Picture a phenylalanine on a loop, an oily ring in a patch rich in glutamates. It belongs to our target, a phage tail assembly protein from Nitrosomonadales, possibly a single domain of it.

Here is the target: MAFKLAVSETYPHAVIVQLPGEKTPRKLELDFYRLSQAQLTDLSARSRAGEIDDKQFGREVVAGWSGKAVTDEAGDAIEFSASALEQLLEVYPVPASIVTAFYESIGGAKQKN

And here is the starting antibody Fv: VH: EVQLVESGGGLVQPGGSLRLSCAASGLTLSKGSMRWVRQAPGKGLEWVSLISKSGSTYYADSVKGRFIISRHNSKNILYLQMNSLRAEDTAVYFCARLNIRLFKNVWGQGTAVTVSA VL: DIQLTQSPSFLSASVGDRVTITCRASQGIYKYLAWYQQKPGRAPKLLIYAANRLQSGVPSRFSGSGSGTVFTLTISSLQPEDFATYYCQQYYIDPYTFGQGTKLEIK

All structures and binding effects here come from computation; none are laboratory measurements. Numbering is sequential along each chain, and residues without a heavy-chain or light-chain label are the target's.

Our phenylalanine is Phe80, and heavy-chain Arg101 starts out resting against it. Next door, Glu79 hydrogen-bonds to heavy-chain Ser54, while the light chain covers the helix bearing Ala82, Ser83 and Glu86. We compare each design with the parent sequence, the best so far.

## Design 1

Heavy-chain p.Ser56Asn + light-chain p.Tyr92Phe + light-chain p.Ile93Asp comes out ahead in the prediction and becomes the parent sequence. Light-chain Phe92 keeps the tyrosine's helix contacts, and heavy-chain 56 remains unengaged. Light-chain Asp93 adds a hydrogen bond to Ser83, which isoleucine could only lean on, a plausible source of the gain.

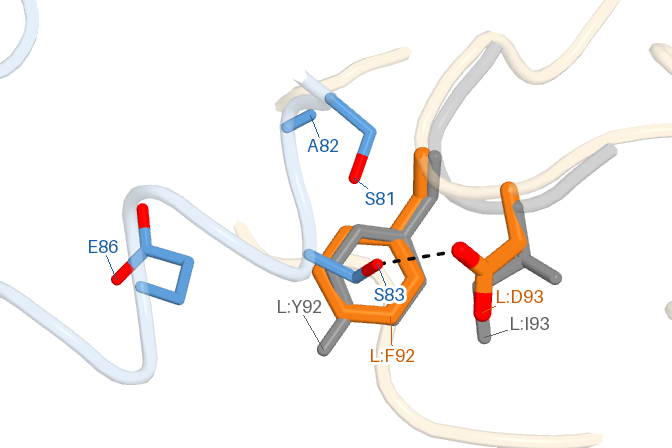
Light-chain p.Tyr92Phe + p.Ile93Asp beside Ala82, Ser83 and Glu86, with old side chains gray, new ones orange and target residues blue. Only one of the repeated predictions is pictured each time, with dashes for its possible hydrogen bonds; the description keeps to bonds found in a majority of the models.

## Design 2

Heavy-chain p.Arg101Glu + light-chain p.Tyr32Ser + light-chain p.Asp93Tyr brings a large predicted loss. No reliable pose emerges, so we reason from what is removed: arginine's hydrogen bonds to the Arg59 and Val62 backbone, tyrosine's to Glu86, and aspartate's to Ser83. Any could matter.

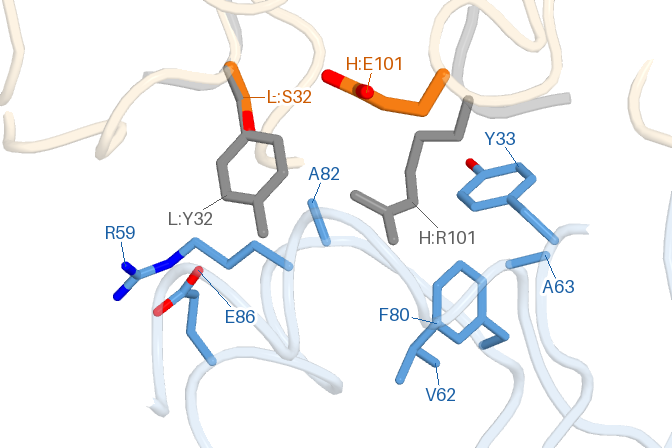
Heavy-chain p.Arg101Glu + light-chain p.Tyr32Ser, overlaid on the earlier pose near Arg59, Phe80 and Glu86.

## Design 3

Heavy-chain p.Ser54Asp + light-chain p.Tyr91Asn is predicted to boost binding, and we keep both. The pose shifts. Heavy-chain Asp54, in CDR-H2, hydrogen-bonds to the Gly67 backbone despite the like-charged Glu79 nearby, and heavy-chain Lys53 gains a salt bridge to Asp31. These apparently outweigh heavy-chain Arg101's lost contacts with Arg59, Val62 and Phe80. Light-chain 91 still only grazes Ala82.

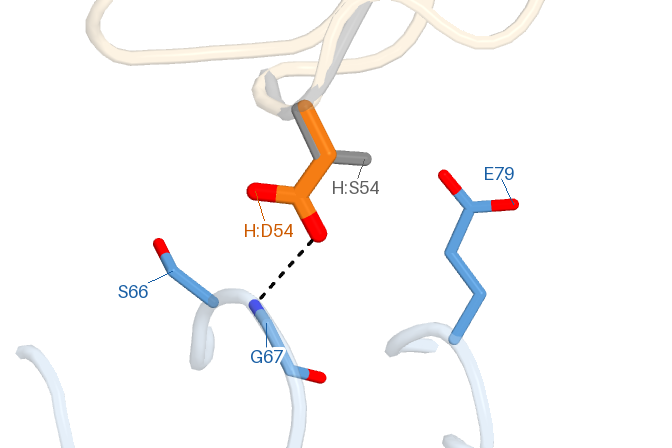
Heavy-chain p.Ser54Asp near Ser66, Gly67 and Glu79, with the old binder overlaid on the new pose.

## Design 4

With heavy-chain p.Tyr58Gly + heavy-chain p.Asn99Asp, the prediction stays about level, so the parent sequence stands. Glycine forfeits a hydrogen bond to Glu79, and aspartate, like asparagine, merely brushes Tyr33. Heavy-chain Lys104 now meets Glu9, perhaps compensating.

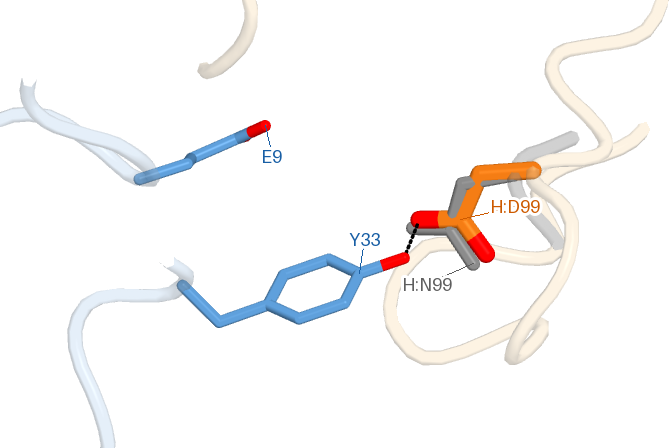
Heavy-chain p.Asn99Asp near Glu9 and Tyr33.

## Design 5

Heavy-chain p.Ser52Pro + light-chain p.Phe92Tyr + light-chain p.Asp93Phe falls far behind in the prediction, without a dependable pose. The starting antibody accommodated light-chain Tyr92, so suspicion falls on the other replacements: neither proline nor phenylalanine can reproduce the side-chain hydrogen bonds to Glu79 and Ser83.

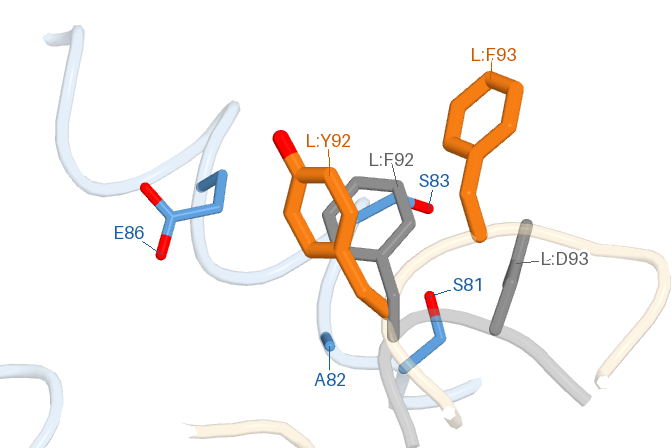
Light-chain p.Phe92Tyr + p.Asp93Phe beside Ala82, Ser83 and Glu86.

## Design 6

Heavy-chain p.Arg101Asn + heavy-chain p.Leu102Pro leaves predicted binding essentially unchanged and is set aside. In CDR-H3, asparagine preserves arginine's packing on Tyr33 and its hydrogen bond to the Glu60 backbone, so a long cation seems unnecessary here. Heavy-chain 102 has no lasting contact either way.

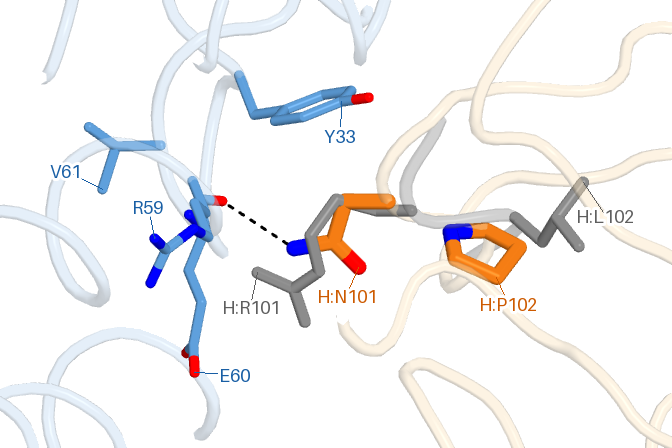
Heavy-chain p.Arg101Asn + p.Leu102Pro near Tyr33, Arg59 and Glu60.

## Design 7

Heavy-chain p.Arg101Asn + heavy-chain p.Lys104Arg + light-chain p.Tyr30Leu gives a predicted gain and is carried forward. This time asparagine trades the Tyr33 and Glu60 contacts for a hydrogen bond to the Arg59 backbone. Leucine packs against Glu86 as tyrosine did, and heavy-chain 104 stays unengaged. The contacts do not single out a cause.

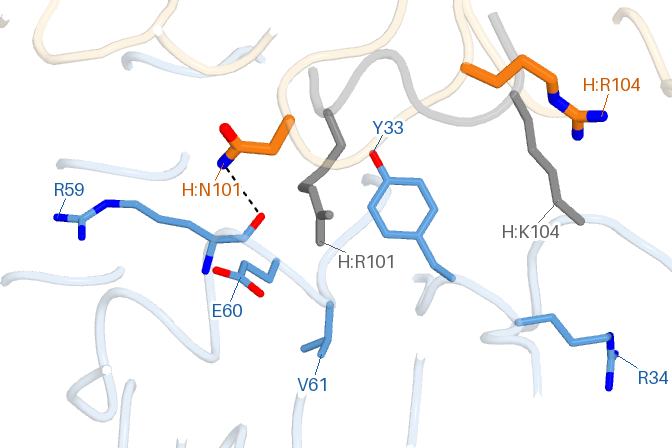
Heavy-chain p.Arg101Asn + p.Lys104Arg near Tyr33, Arg59 and Glu60.

## Design 8

Heavy-chain p.Leu27Arg + heavy-chain p.Lys53Asp + light-chain p.Phe92Leu is predicted to diminish binding. Reversing the lysine's charge removes its Asp31 salt bridge and Ser66 contacts, although heavy-chain Lys31 picks up Asp31. Light-chain Leu92 still packs on the helix but loses the backbone hydrogen bond to Ala82. Both losses may contribute; heavy-chain 27 had little contact to lose.

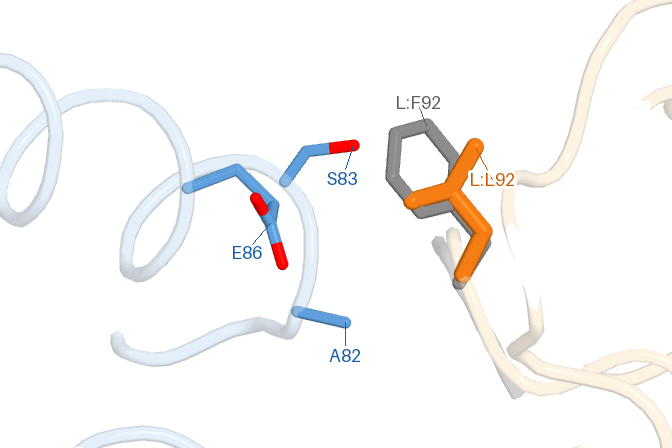
Light-chain p.Phe92Leu beside Ala82, Ser83 and Glu86.

## Design 9

For heavy-chain p.Phe103Gly + light-chain p.Asn91Trp + light-chain p.Asp93Trp, the predicted loss is large, and the pose is uncertain. Glycine removes a ring that lay against Tyr33, while the tryptophans may crowd Ala82 and Ser83, where small polar side chains sat.

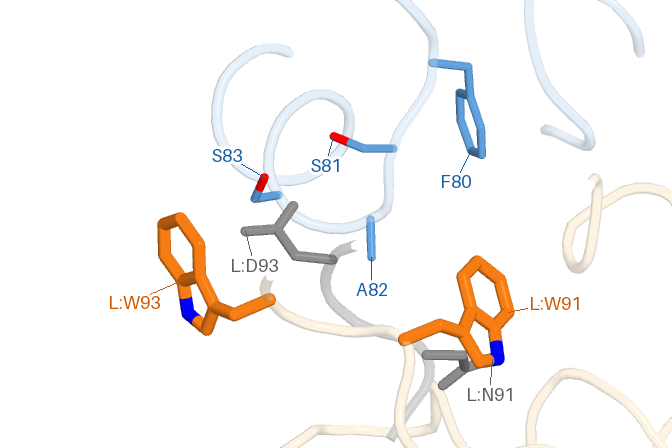
Light-chain p.Asn91Trp + p.Asp93Trp near Phe80, Ala82 and Ser83.

## Design 10

Heavy-chain p.Asn99Thr + heavy-chain p.Leu102Pro comes out ahead in the prediction, giving us a new parent sequence. Threonine only skims Tyr33, and proline makes no stable contact. Elsewhere, the backbone of heavy-chain Thr28 gains a hydrogen bond to Glu9. The benefit may be indirect, through loop shape.

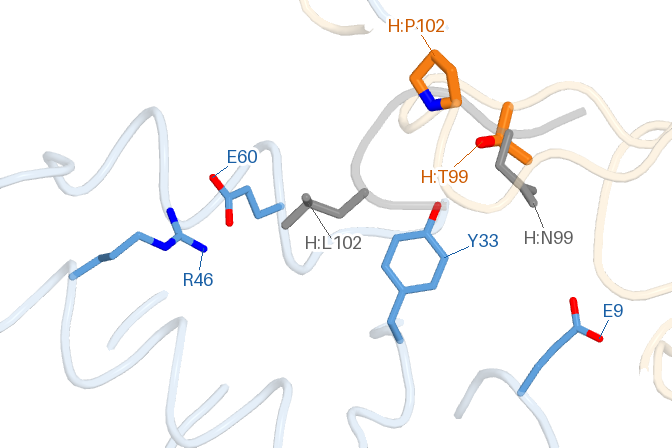
Heavy-chain p.Asn99Thr + p.Leu102Pro near Glu9, Tyr33 and Glu60.

## Design 11

Heavy-chain p.Ser52Gly + heavy-chain p.Arg104Asp is predicted to diminish binding sharply. Glycine lacks the hydroxyl that bonded to Glu79, and short aspartate gives up the packing that arginine now makes on Tyr33. Other heavy-chain hydrogen bonds to Ser66, Glu79 and Arg59 vanish too, suggesting a wider loosening.

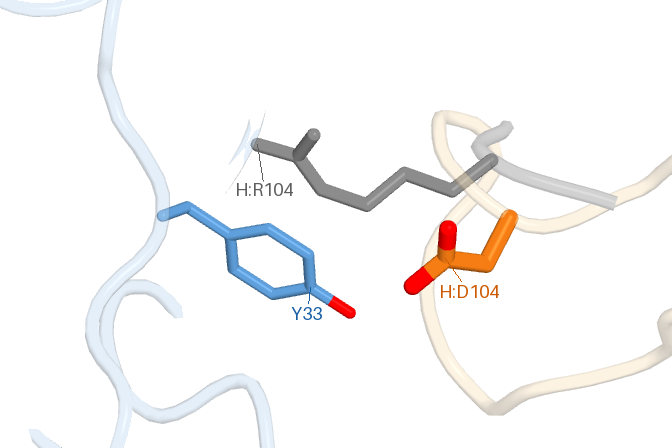
Heavy-chain p.Arg104Asp near Tyr33, with the old binder overlaid on the new pose.

## Design 12

Heavy-chain p.Phe103Leu + light-chain p.Asn52Asp + light-chain p.Asp94Asn roughly ties in the prediction and is not kept. None of these positions holds the target steadily in the parent sequence, which may explain the tolerance. Light-chain Asn94 grazes Phe80, and heavy-chain Asn101 lets go of Arg59.

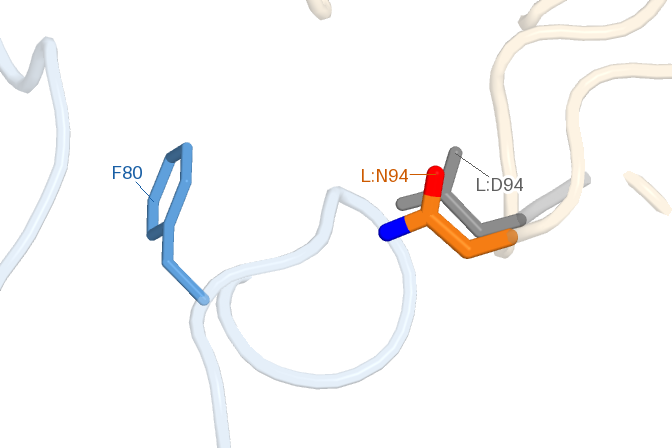
Light-chain p.Asp94Asn near Phe80.

## Design 13

Light-chain p.Asn91Met + light-chain p.Asp93Leu lands far behind in the prediction. Methionine still hardly reaches Ala82, while leucine packs on Ser83, which aspartate was by now only brushing. Yet heavy-chain contacts with Tyr33, Arg59 and Glu9 are lost, despite a new salt bridge to Glu9. Perhaps the extra bulk in CDR-L3 unseats the heavy chain.

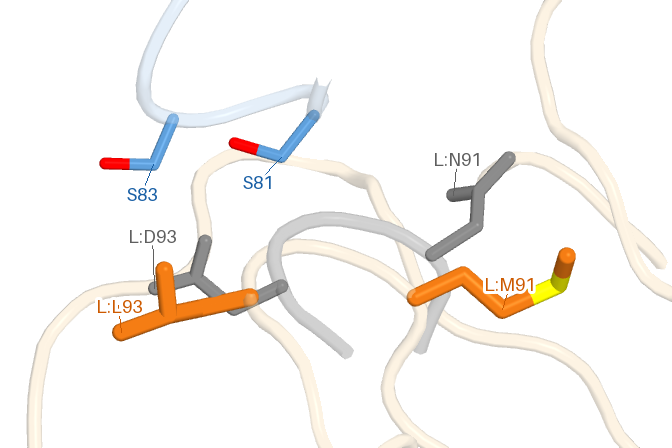
Light-chain p.Asn91Met + p.Asp93Leu near Ser81 and Ser83.

## Design 14

Heavy-chain p.Asn56Ser + heavy-chain p.Ile100Leu + light-chain p.Leu30His produces a steep predicted loss. Leucine retains the packing on Phe80 and Ala82, and histidine that on Glu86. The shorter serine, however, loses the hydrogen bond asparagine now makes to Glu79. That may matter, along with lost bonds to Gly67 and Glu9, despite new CDR-H3 contacts.

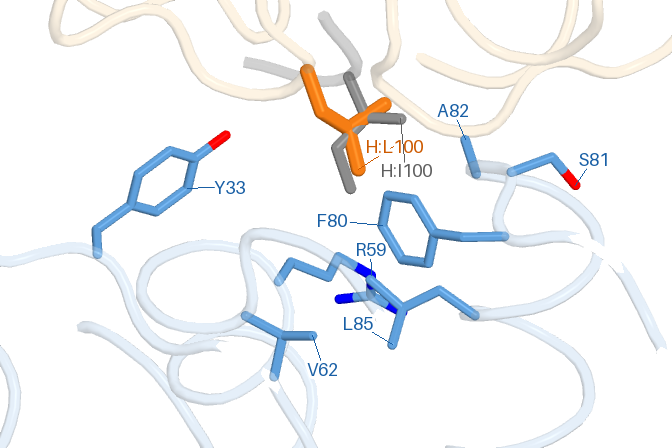
Heavy-chain p.Ile100Leu near Phe80, Ala82 and Leu85.

## Design 15

Heavy-chain p.Leu27Phe + heavy-chain p.Asp54Thr comes out behind in the prediction. Phenylalanine, like leucine, scarcely meets Glu9. Threonine swaps the like-charge encounter with Glu79 for a hydrogen bond, which sounds attractive. But the Gly67 bond goes, as do others to Ser66, Glu9 and Arg59, and those seem to count for more.

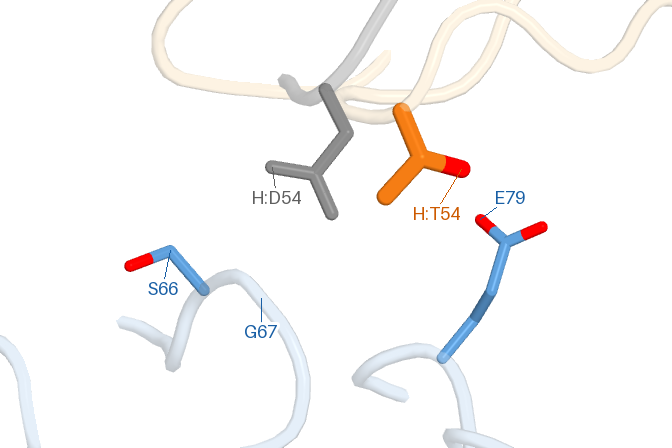
Heavy-chain p.Asp54Thr near Ser66, Gly67 and Glu79.

## Design 16

Heavy-chain p.Tyr58Phe + light-chain p.Tyr32Gly is predicted to diminish binding greatly. Phenylalanine cannot hydrogen-bond to Glu79, and glycine abandons both the packing on Ala82 and Glu86 and the hydrogen bond to Glu86. Since design 4 tolerated losing heavy-chain Tyr58, light-chain Tyr32 is the likelier cause.

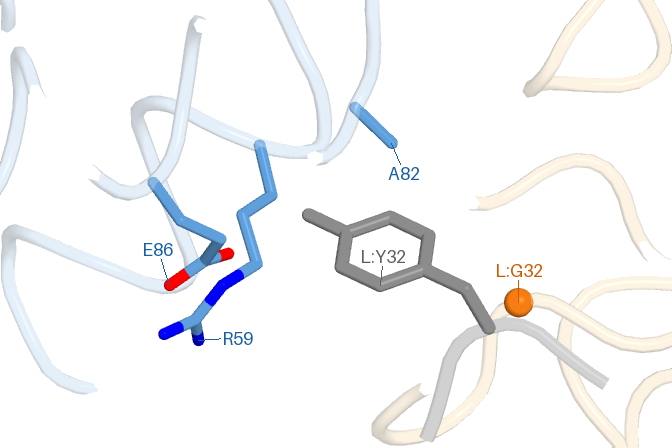
Light-chain p.Tyr32Gly near Arg59, Ala82 and Glu86.

## What this target wants

The overall best is design 10, which also carries the replacements from designs 1, 3 and 7. It finishes far ahead of the start in the prediction, with a confidently modelled interface.

Its sequence is: VH: EVQLVESGGGLVQPGGSLRLSCAASGLTLSKGSMRWVRQAPGKGLEWVSLISKDGNTYYADSVKGRFIISRHNSKNILYLQMNSLRAEDTAVYFCARLTINPFRNVWGQGTAVTVSA VL: DIQLTQSPSFLSASVGDRVTITCRASQGILKYLAWYQQKPGRAPKLLIYAANRLQSGVPSRFSGSGSGTVFTLTISSLQPEDFATYYCQQNFDDPYTFGQGTKLEIK

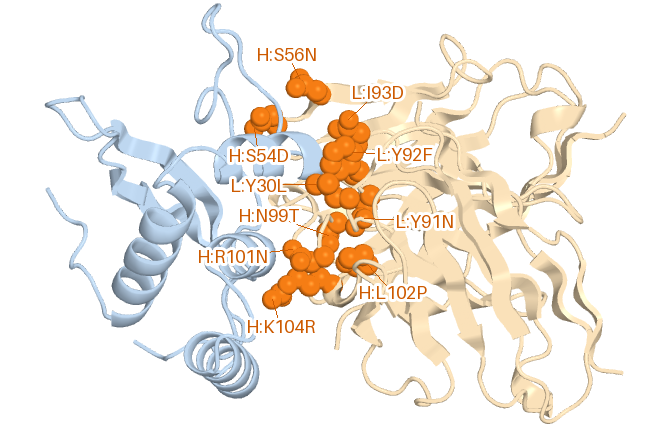
The final complex, with the target pale blue, the binder pale orange and side chains differing from the start as orange spheres.

The predictions favor a polar CDR-H2: hydrogen-bond donors for Glu79 at heavy-chain 52, 56 and, less critically, 58, with heavy-chain Lys53 pairing with Asp31 and heavy-chain Asp54 reaching the Gly67 backbone. In CDR-H3, they favor aliphatic heavy-chain Ile100 against Phe80, polar heavy-chain Asn101 toward Tyr33 and Arg59, and long heavy-chain Arg104 on Tyr33. Heavy-chain Thr28 and Arg97 hold Glu9.

Along the helix from Ala82 to Glu86, the predictions favor aromatic light-chain Tyr32 and Phe92, flanked by light-chain Leu30, with small polar residues at light-chain 91 and 93. They disfavor introducing bulky hydrophobic side chains at those last two positions, stripping light-chain 32 or heavy-chain 52 of its hydrogen-bonding group, and placing acids at heavy-chain 53, 101 or 104. Because the replacements always came in groups, each preference remains an inference.